Minibinder design against a PDK1-type PH domain protein

A phenylalanine on a helix of the target marked one side of the binding site, and a short strand and several loops made up much of the rest. The target was the PDK1-type PH domain-containing protein of Chloropicon primus, possibly a single domain of it, and the binder was a 71-residue minibinder. All structures and outcomes here reflect a model's view of the interface, and none came from the lab.

Target sequence: MAHSAGSEYLKGVLEDGEAVVRFGEVTKRKAGIATGAFTCQKRLLVLTSKPRLLYFCVDSKVFKGELDEVVTCYKKTETKFVVKTTKKERIFETGEDTGDQSADAWCTQIRFDFAGTEHYGSRY

Starting binder: QEIELLQEIQRILFELQKELSEEEFKKFYREFKEEIKKAGGSYEAIKSLKILKKLKKKVLKKVKKKKKKKQ

Co-folded model of the target and the binder:
């Protein structure tokens, strides 16, 4: 049977004609915090067709926010990527996954979606 | 169930990005986003997946034709 619980958290946040193109579980790390601290926060990171980067609580699916004004993304390590916005950088950590959930895969797709639309030249 | 559909959408896009040239993927991806926008309405992964599979089939036929013609 259809499980609306799997899509209800998206329907309330996504705009008309907006779809999910990538999603996955990542760990959001706080800058400057020592290794081993319980400050790592698991998030469901969602990239949409608009594009937008949205993040949710993994378990409850509660919407936590959107990364506004994404400028770029770069891979920090094999398991970490950084999303840079005009206001700050956010570090996300993936598992030891290679393929479509790797830090490289995330970074490549985010740069692809935002680089094509972020500057004055792309608006025209 | 919904998660499986989303995972399949993501896998198909990842696969196509590897199989197609950058230009081909840009054109495909733009078309995919336009078709989703034209369909409108609230988000449903099954709708996105149906559109994606239809467009995937179409683009792979074109690529196969081009490769045969070049060879």

In the starting model, the binder's first helix lay along the target's V20 to F23, and its second helix reached that phenylalanine, F112. Each step made one or two substitutions in the template, meaning the best design up to that point, and was compared with it.

Step 1. F25D was predicted to weaken binding greatly. F25, in the binder's second helix, had packed against the target's F112, and with aspartate there the model could not place the binder reliably. A small charged group was probably a poor partner for the aromatic ring. The starting design remained the template.

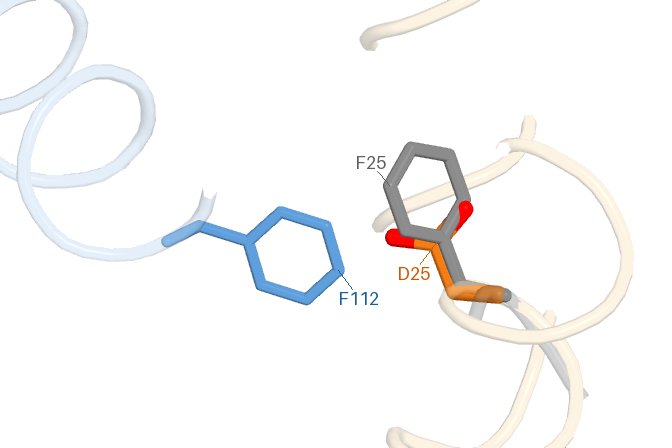
F25D near the target's F112, with the variant laid onto the earlier pose; close-ups show the old side chain in gray, the new in orange and target residues in blue. Dashes in these pictures mark polar contacts in a single prediction; the text counts only contacts that most of the models share.

Step 2. With Q10E and Y29N, predicted binding worsened sharply. The binder's Q10 had hydrogen-bonded to the backbone of target F23, while its Y29 had packed on target V21, F112 and D113. The variant docked differently: E10 formed a salt bridge with target R111 and a hydrogen bond to Y120, and N29 rested on target G116. Neither substitution could be blamed alone, and both were dropped.

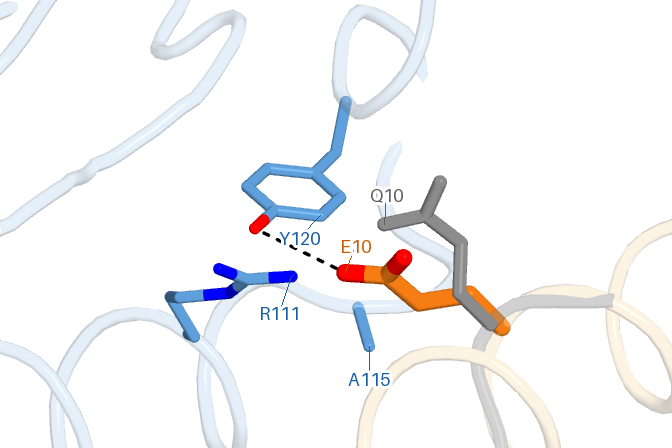
Q10E with target R111, A115 and Y120, the old binder laid onto the new pose.

Step 3. Adding L6M and Y43M was expected to make binding tighter. In the first helix, M6 covered target V20 and F23 as leucine had. In the binder's loop, M43 kept only A19 of the tyrosine's target partners L10, L14, A19 and V20. The binder's Q17 also came to rest on target T108. Flexible methionines may have let the helices settle better, though neither was tested alone. This variant became the template.

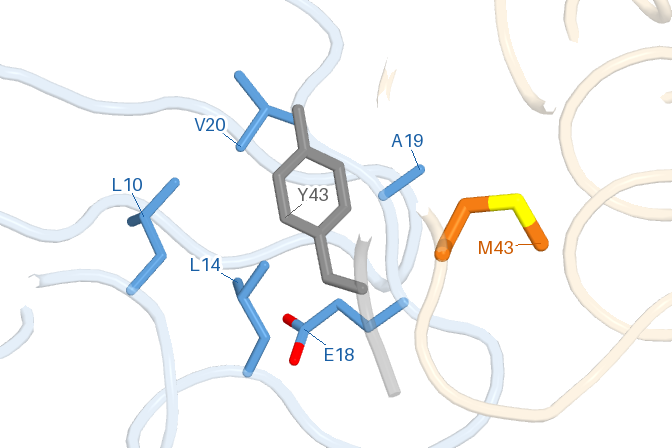
Y43M with target L10, L14, E18, A19 and V20.

Step 4. For F14Y, the model expected binding to hold. Either ring at this first-helix position lay against the target's G99, D100 and A105, so the added hydroxyl seemed to be tolerated without contributing. The template kept F14.

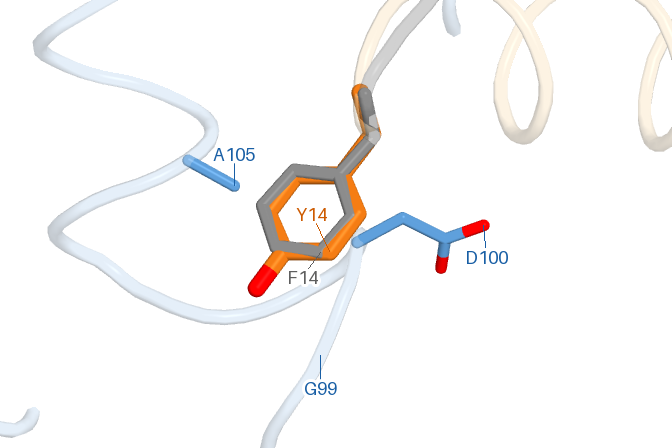
F14Y with target G99, D100 and A105.

Step 5. Given K37A, the binder was predicted to bind no differently. Lysine and alanine at this second-helix position both only grazed target G17, suggesting that the long charged chain did little at the interface. The substitution was not kept.

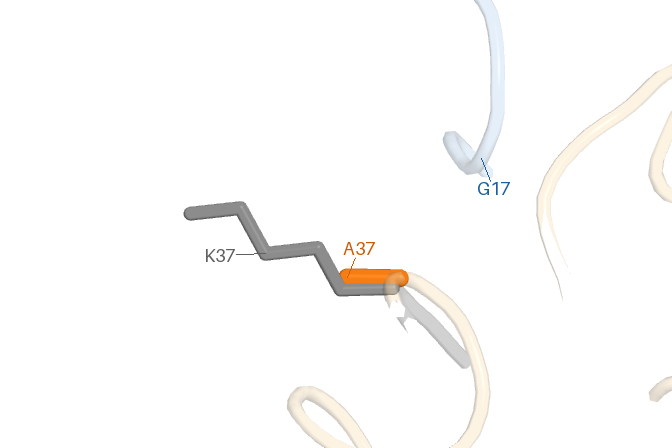
K37A beside target G17.

Step 6. The computed effect of R11H and M43S on binding was neutral. Binder position 11 hardly reached target D100 with either side chain. S43 gave up methionine's packing on target A19, while the binder's Q10 gained a hydrogen bond to target Q101. These changes were either minor or cancelled out, and the template stayed as it was.

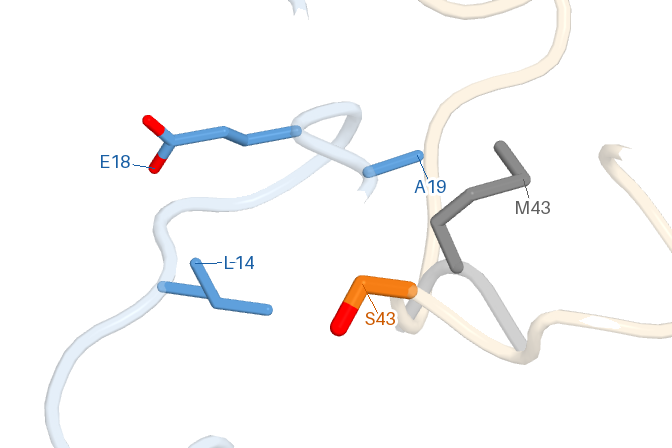
M43S with target L14, E18 and A19.

Step 7. Q17Y with G40E weakened predicted binding severely, leaving no dependable pose. The binder's Q17 had packed on target T108 and F112, and its G40 had sat in the loop close to target D16 and G17. A rigid ring may have crowded the target helix, or glutamate may have strained the loop and repelled D16. The pair was discarded with the cause unresolved.

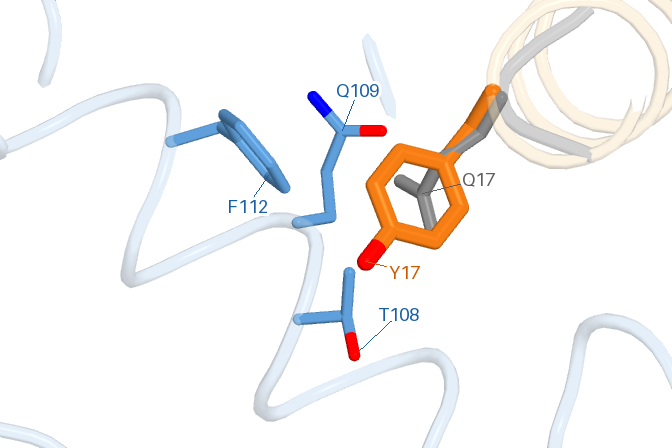
Q17Y with target T108, Q109 and F112.

Step 8. Predicted binding with F14D worsened. The aspartate formed a salt bridge with target R22 but lost the ring's packing on target G99, D100 and A105. The new charge pair apparently repaid only part of that loss, and F14 stayed.

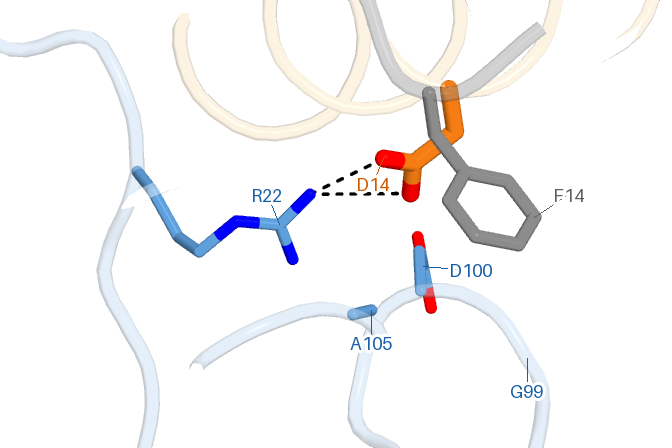
F14D with target R22, G99, D100 and A105.

Step 9. Adding M6Q and I36V was expected to make binding weaker. Q6 still lay on target V20 and F23, and V36, in the second helix, still met target A19, but the binder's Q17 lost T108 and F112 on the target helix. A polar amide on a hydrophobic patch was a plausible cause, although the shorter valine could also have mattered. Neither was kept.

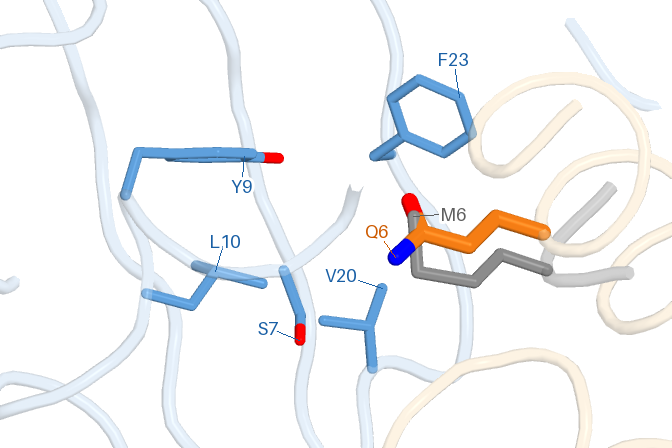
M6Q with target S7, Y9, L10, V20 and F23.

Step 10. For Y29H, the model expected binding to fall steeply. In the template, Y29 had packed on and hydrogen-bonded to target Q109 and D113, whereas histidine only packed on D113. The binder gained hydrogen bonds through Q17 and K33, but its G41 lost the backbone bond to target D16. Histidine was probably too short to stand in for tyrosine, which was retained.

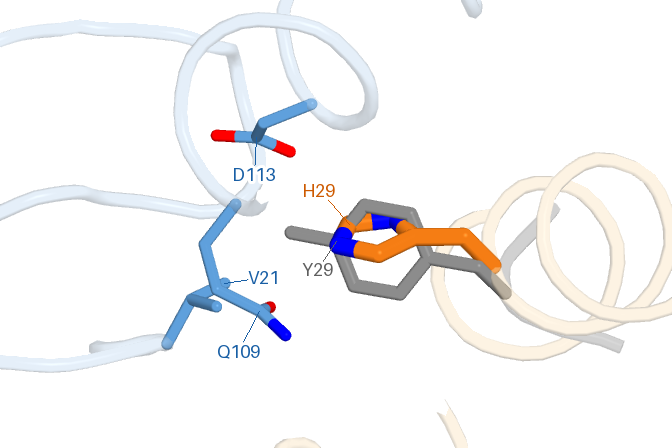
Y29H with target V21, Q109 and D113.

Step 11. Given Q10V, the binder was predicted to bind far worse, and no convincing complex emerged. Q10 had packed on target R22 and D100 and hydrogen-bonded to the backbone of target F23. Valine's side chain cannot make such a bond, which likely left that backbone group without a partner. The template was unchanged.

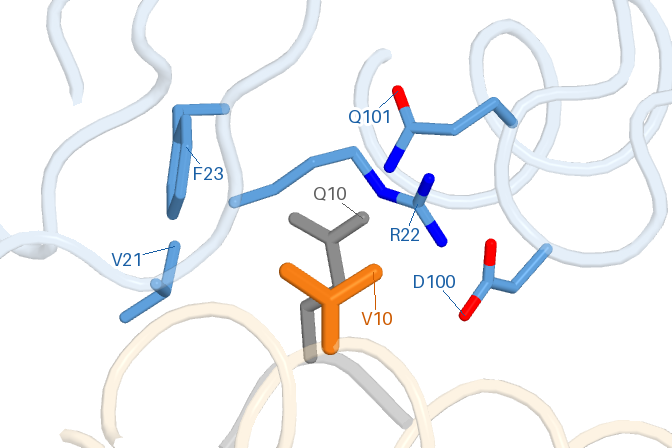
Q10V with target V21, R22, F23, D100 and Q101.

Step 12. The computed effect of F14A on binding was strongly detrimental, and the binder's position became uncertain. A methyl group could hardly cover target G99, D100 and A105 as the ring had, and it offered no salt bridge like aspartate's. With tyrosine tolerated, this pointed to a need for a broad aromatic face. F14 stayed.

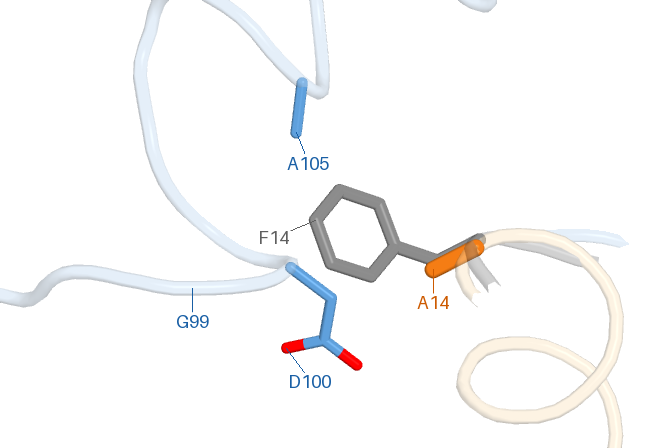
F14A with target G99, D100 and A105.

Step 13. Q10E with K26R was predicted to weaken binding greatly, and the model settled on no clear pose. The binder's Q10 had been bonded to the target's F23 backbone, and its K26 had leaned on target F112. Glutamate lacks glutamine's hydrogen-bond donor and would sit near the acidic target D100. That made Q10E, shared with step 2, the likelier cause, though it was never tried alone. Both were dropped.

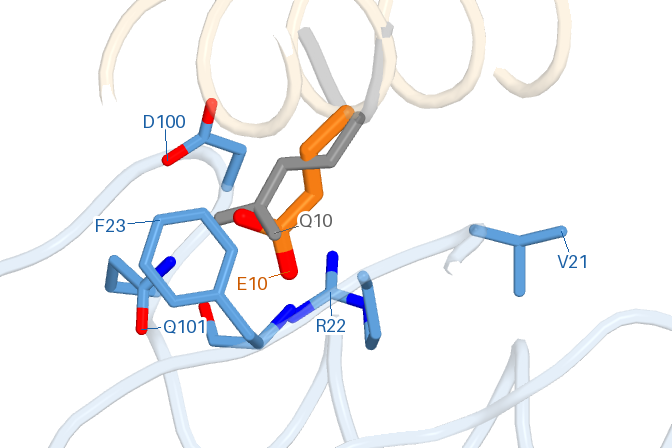
Q10E with target V21, R22, F23, D100 and Q101, the variant laid onto the earlier pose.

Step 14. Predicted binding with E22D held. Both acids at this second-helix position touched target F112, so the length of the side chain seemed to matter little. The template kept E22.

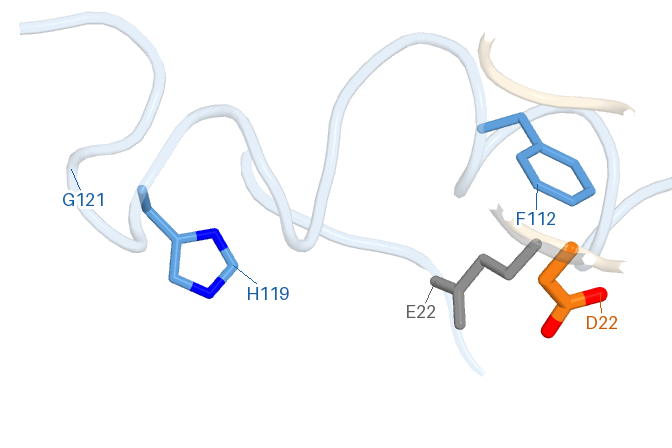
E22D with target F112, H119 and G121.

Step 15. Adding Q10T was expected to make binding tighter. Threonine preserved the packing on target R22 and D100 and the hydrogen bond to the F23 backbone. The binder's I9 now met target V21 and its Y29 met F112, although its Q17 drew away from the target helix. Threonine resembles valine in shape, so the contrast with step 11 suggested that the hydroxyl mattered, and its shorter reach than glutamine may have allowed a closer fit. T10 entered the template.

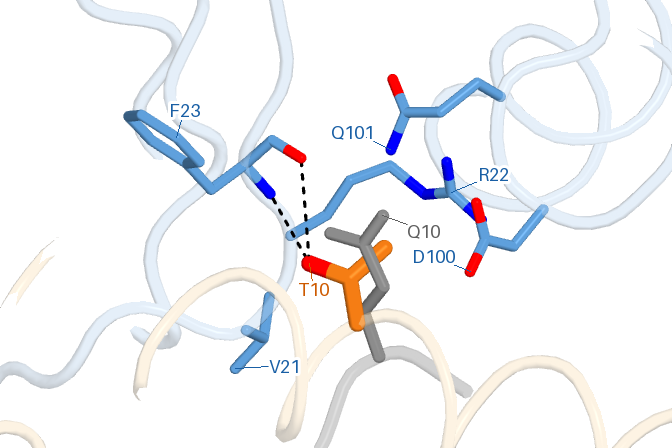
Q10T with target V21, R22, F23, D100 and Q101.

Step 16. For Q17R, the model expected binding to rise. Glutamine at this first-helix position had by now only brushed target T108 and Q109. Arginine packed on target T108 and F112 and hydrogen-bonded to Q109, and the binder's M6 gained target Y9. The long chain with its polar tip probably bridged the gap to the target helix. R17 was carried forward.

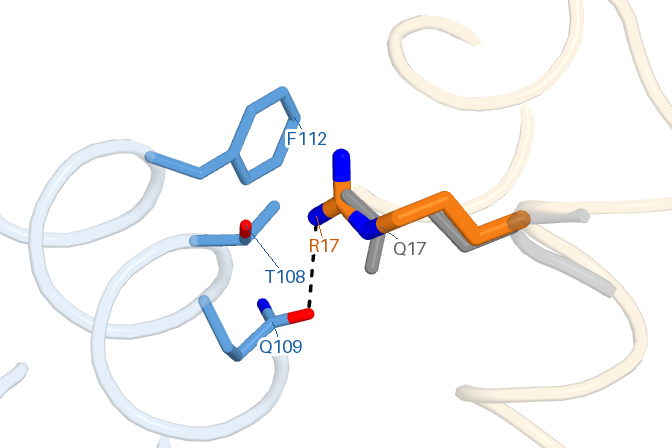
Q17R with target T108, Q109 and F112.

Step 17. Given F32H, the binder was predicted to bind much worse, with no trustworthy pose. F32, in the second helix, had made only slight contact with target V21, so the interface did not explain the result. The ring may have supported the binder's own hydrophobic core, and it was retained.

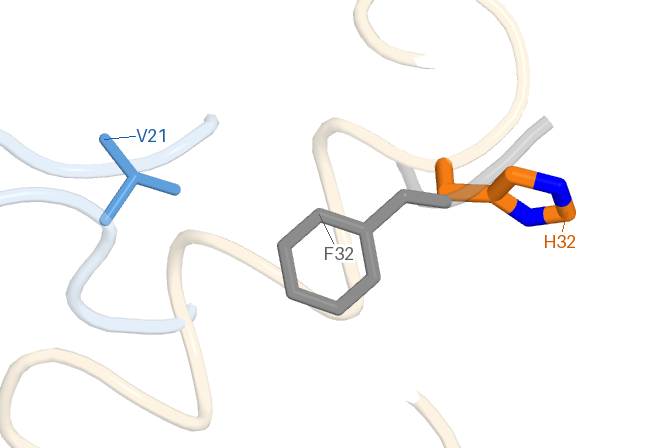
F32H near target V21, the variant laid onto the earlier pose.

Step 18. The computed effect of S42E on binding was neutral. Serine in the binder's loop had scarcely reached target D16, while glutamate hydrogen-bonded to the backbone of target G12. The binder's E2 gained bonds to the backbone of target E8 and Y9, but its M6 lost Y9. These shifts at the edge of the site brought no net benefit, and S42 stayed.

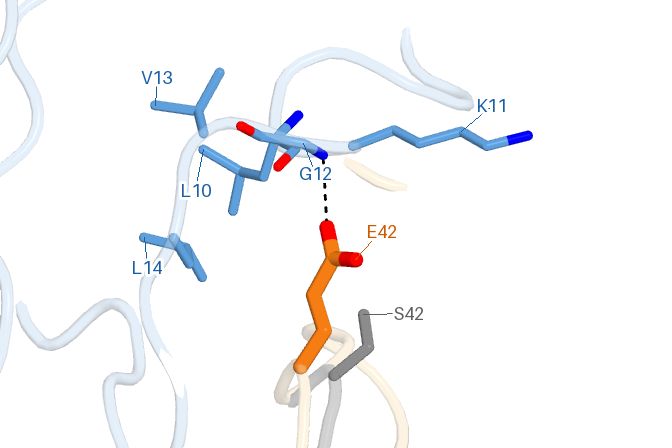
S42E with target L10, K11, G12, V13 and L14.

The best design overall came from step 16 and carried L6M, Q10T, Q17R and Y43M. It had a confidently modelled interface and was predicted to bind far better than the starting design.

Final binder: QEIELMQEITRILFELRKELSEEEFKKFYREFKEEIKKAGGSMEAIKSLKILKKLKKKVLKKVKKKKKKKQ

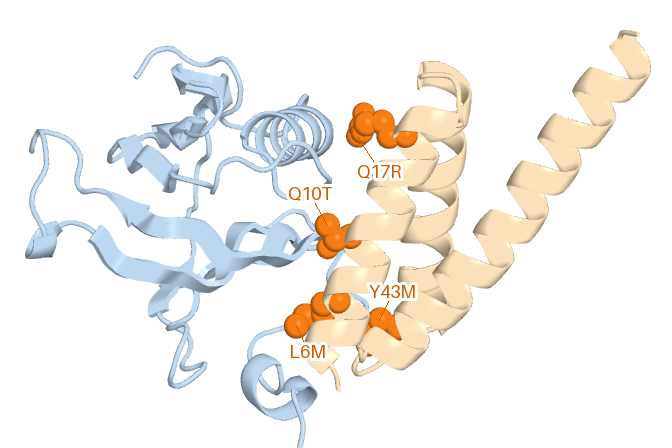
The final complex, with the target in pale blue, the binder in pale orange and side chains that differ from the start as orange spheres.

Along the binder's first helix, the predictions favored a hydrophobic side chain such as methionine at position 6, against target V20 and F23. Position 10 did best with a small, neutral hydrogen-bonding group for the target's F23 backbone. Position 14 called for an aromatic ring over target G99, D100 and A105, and position 17 for a long arginine reaching target T108, Q109 and F112.

On the second helix, they favored F25 against target F112, Y29 reaching target D113, and F32, perhaps for the binder's own fold. Binder positions 11, 22, 37, 42 and 43 tolerated the changes tried. The predictions argued against aspartate at binder positions 14 and 25, alanine at 14, valine and probably glutamate at 10, and histidine at 29 or 32. New salt bridges did not make up for lost aromatic packing in these models.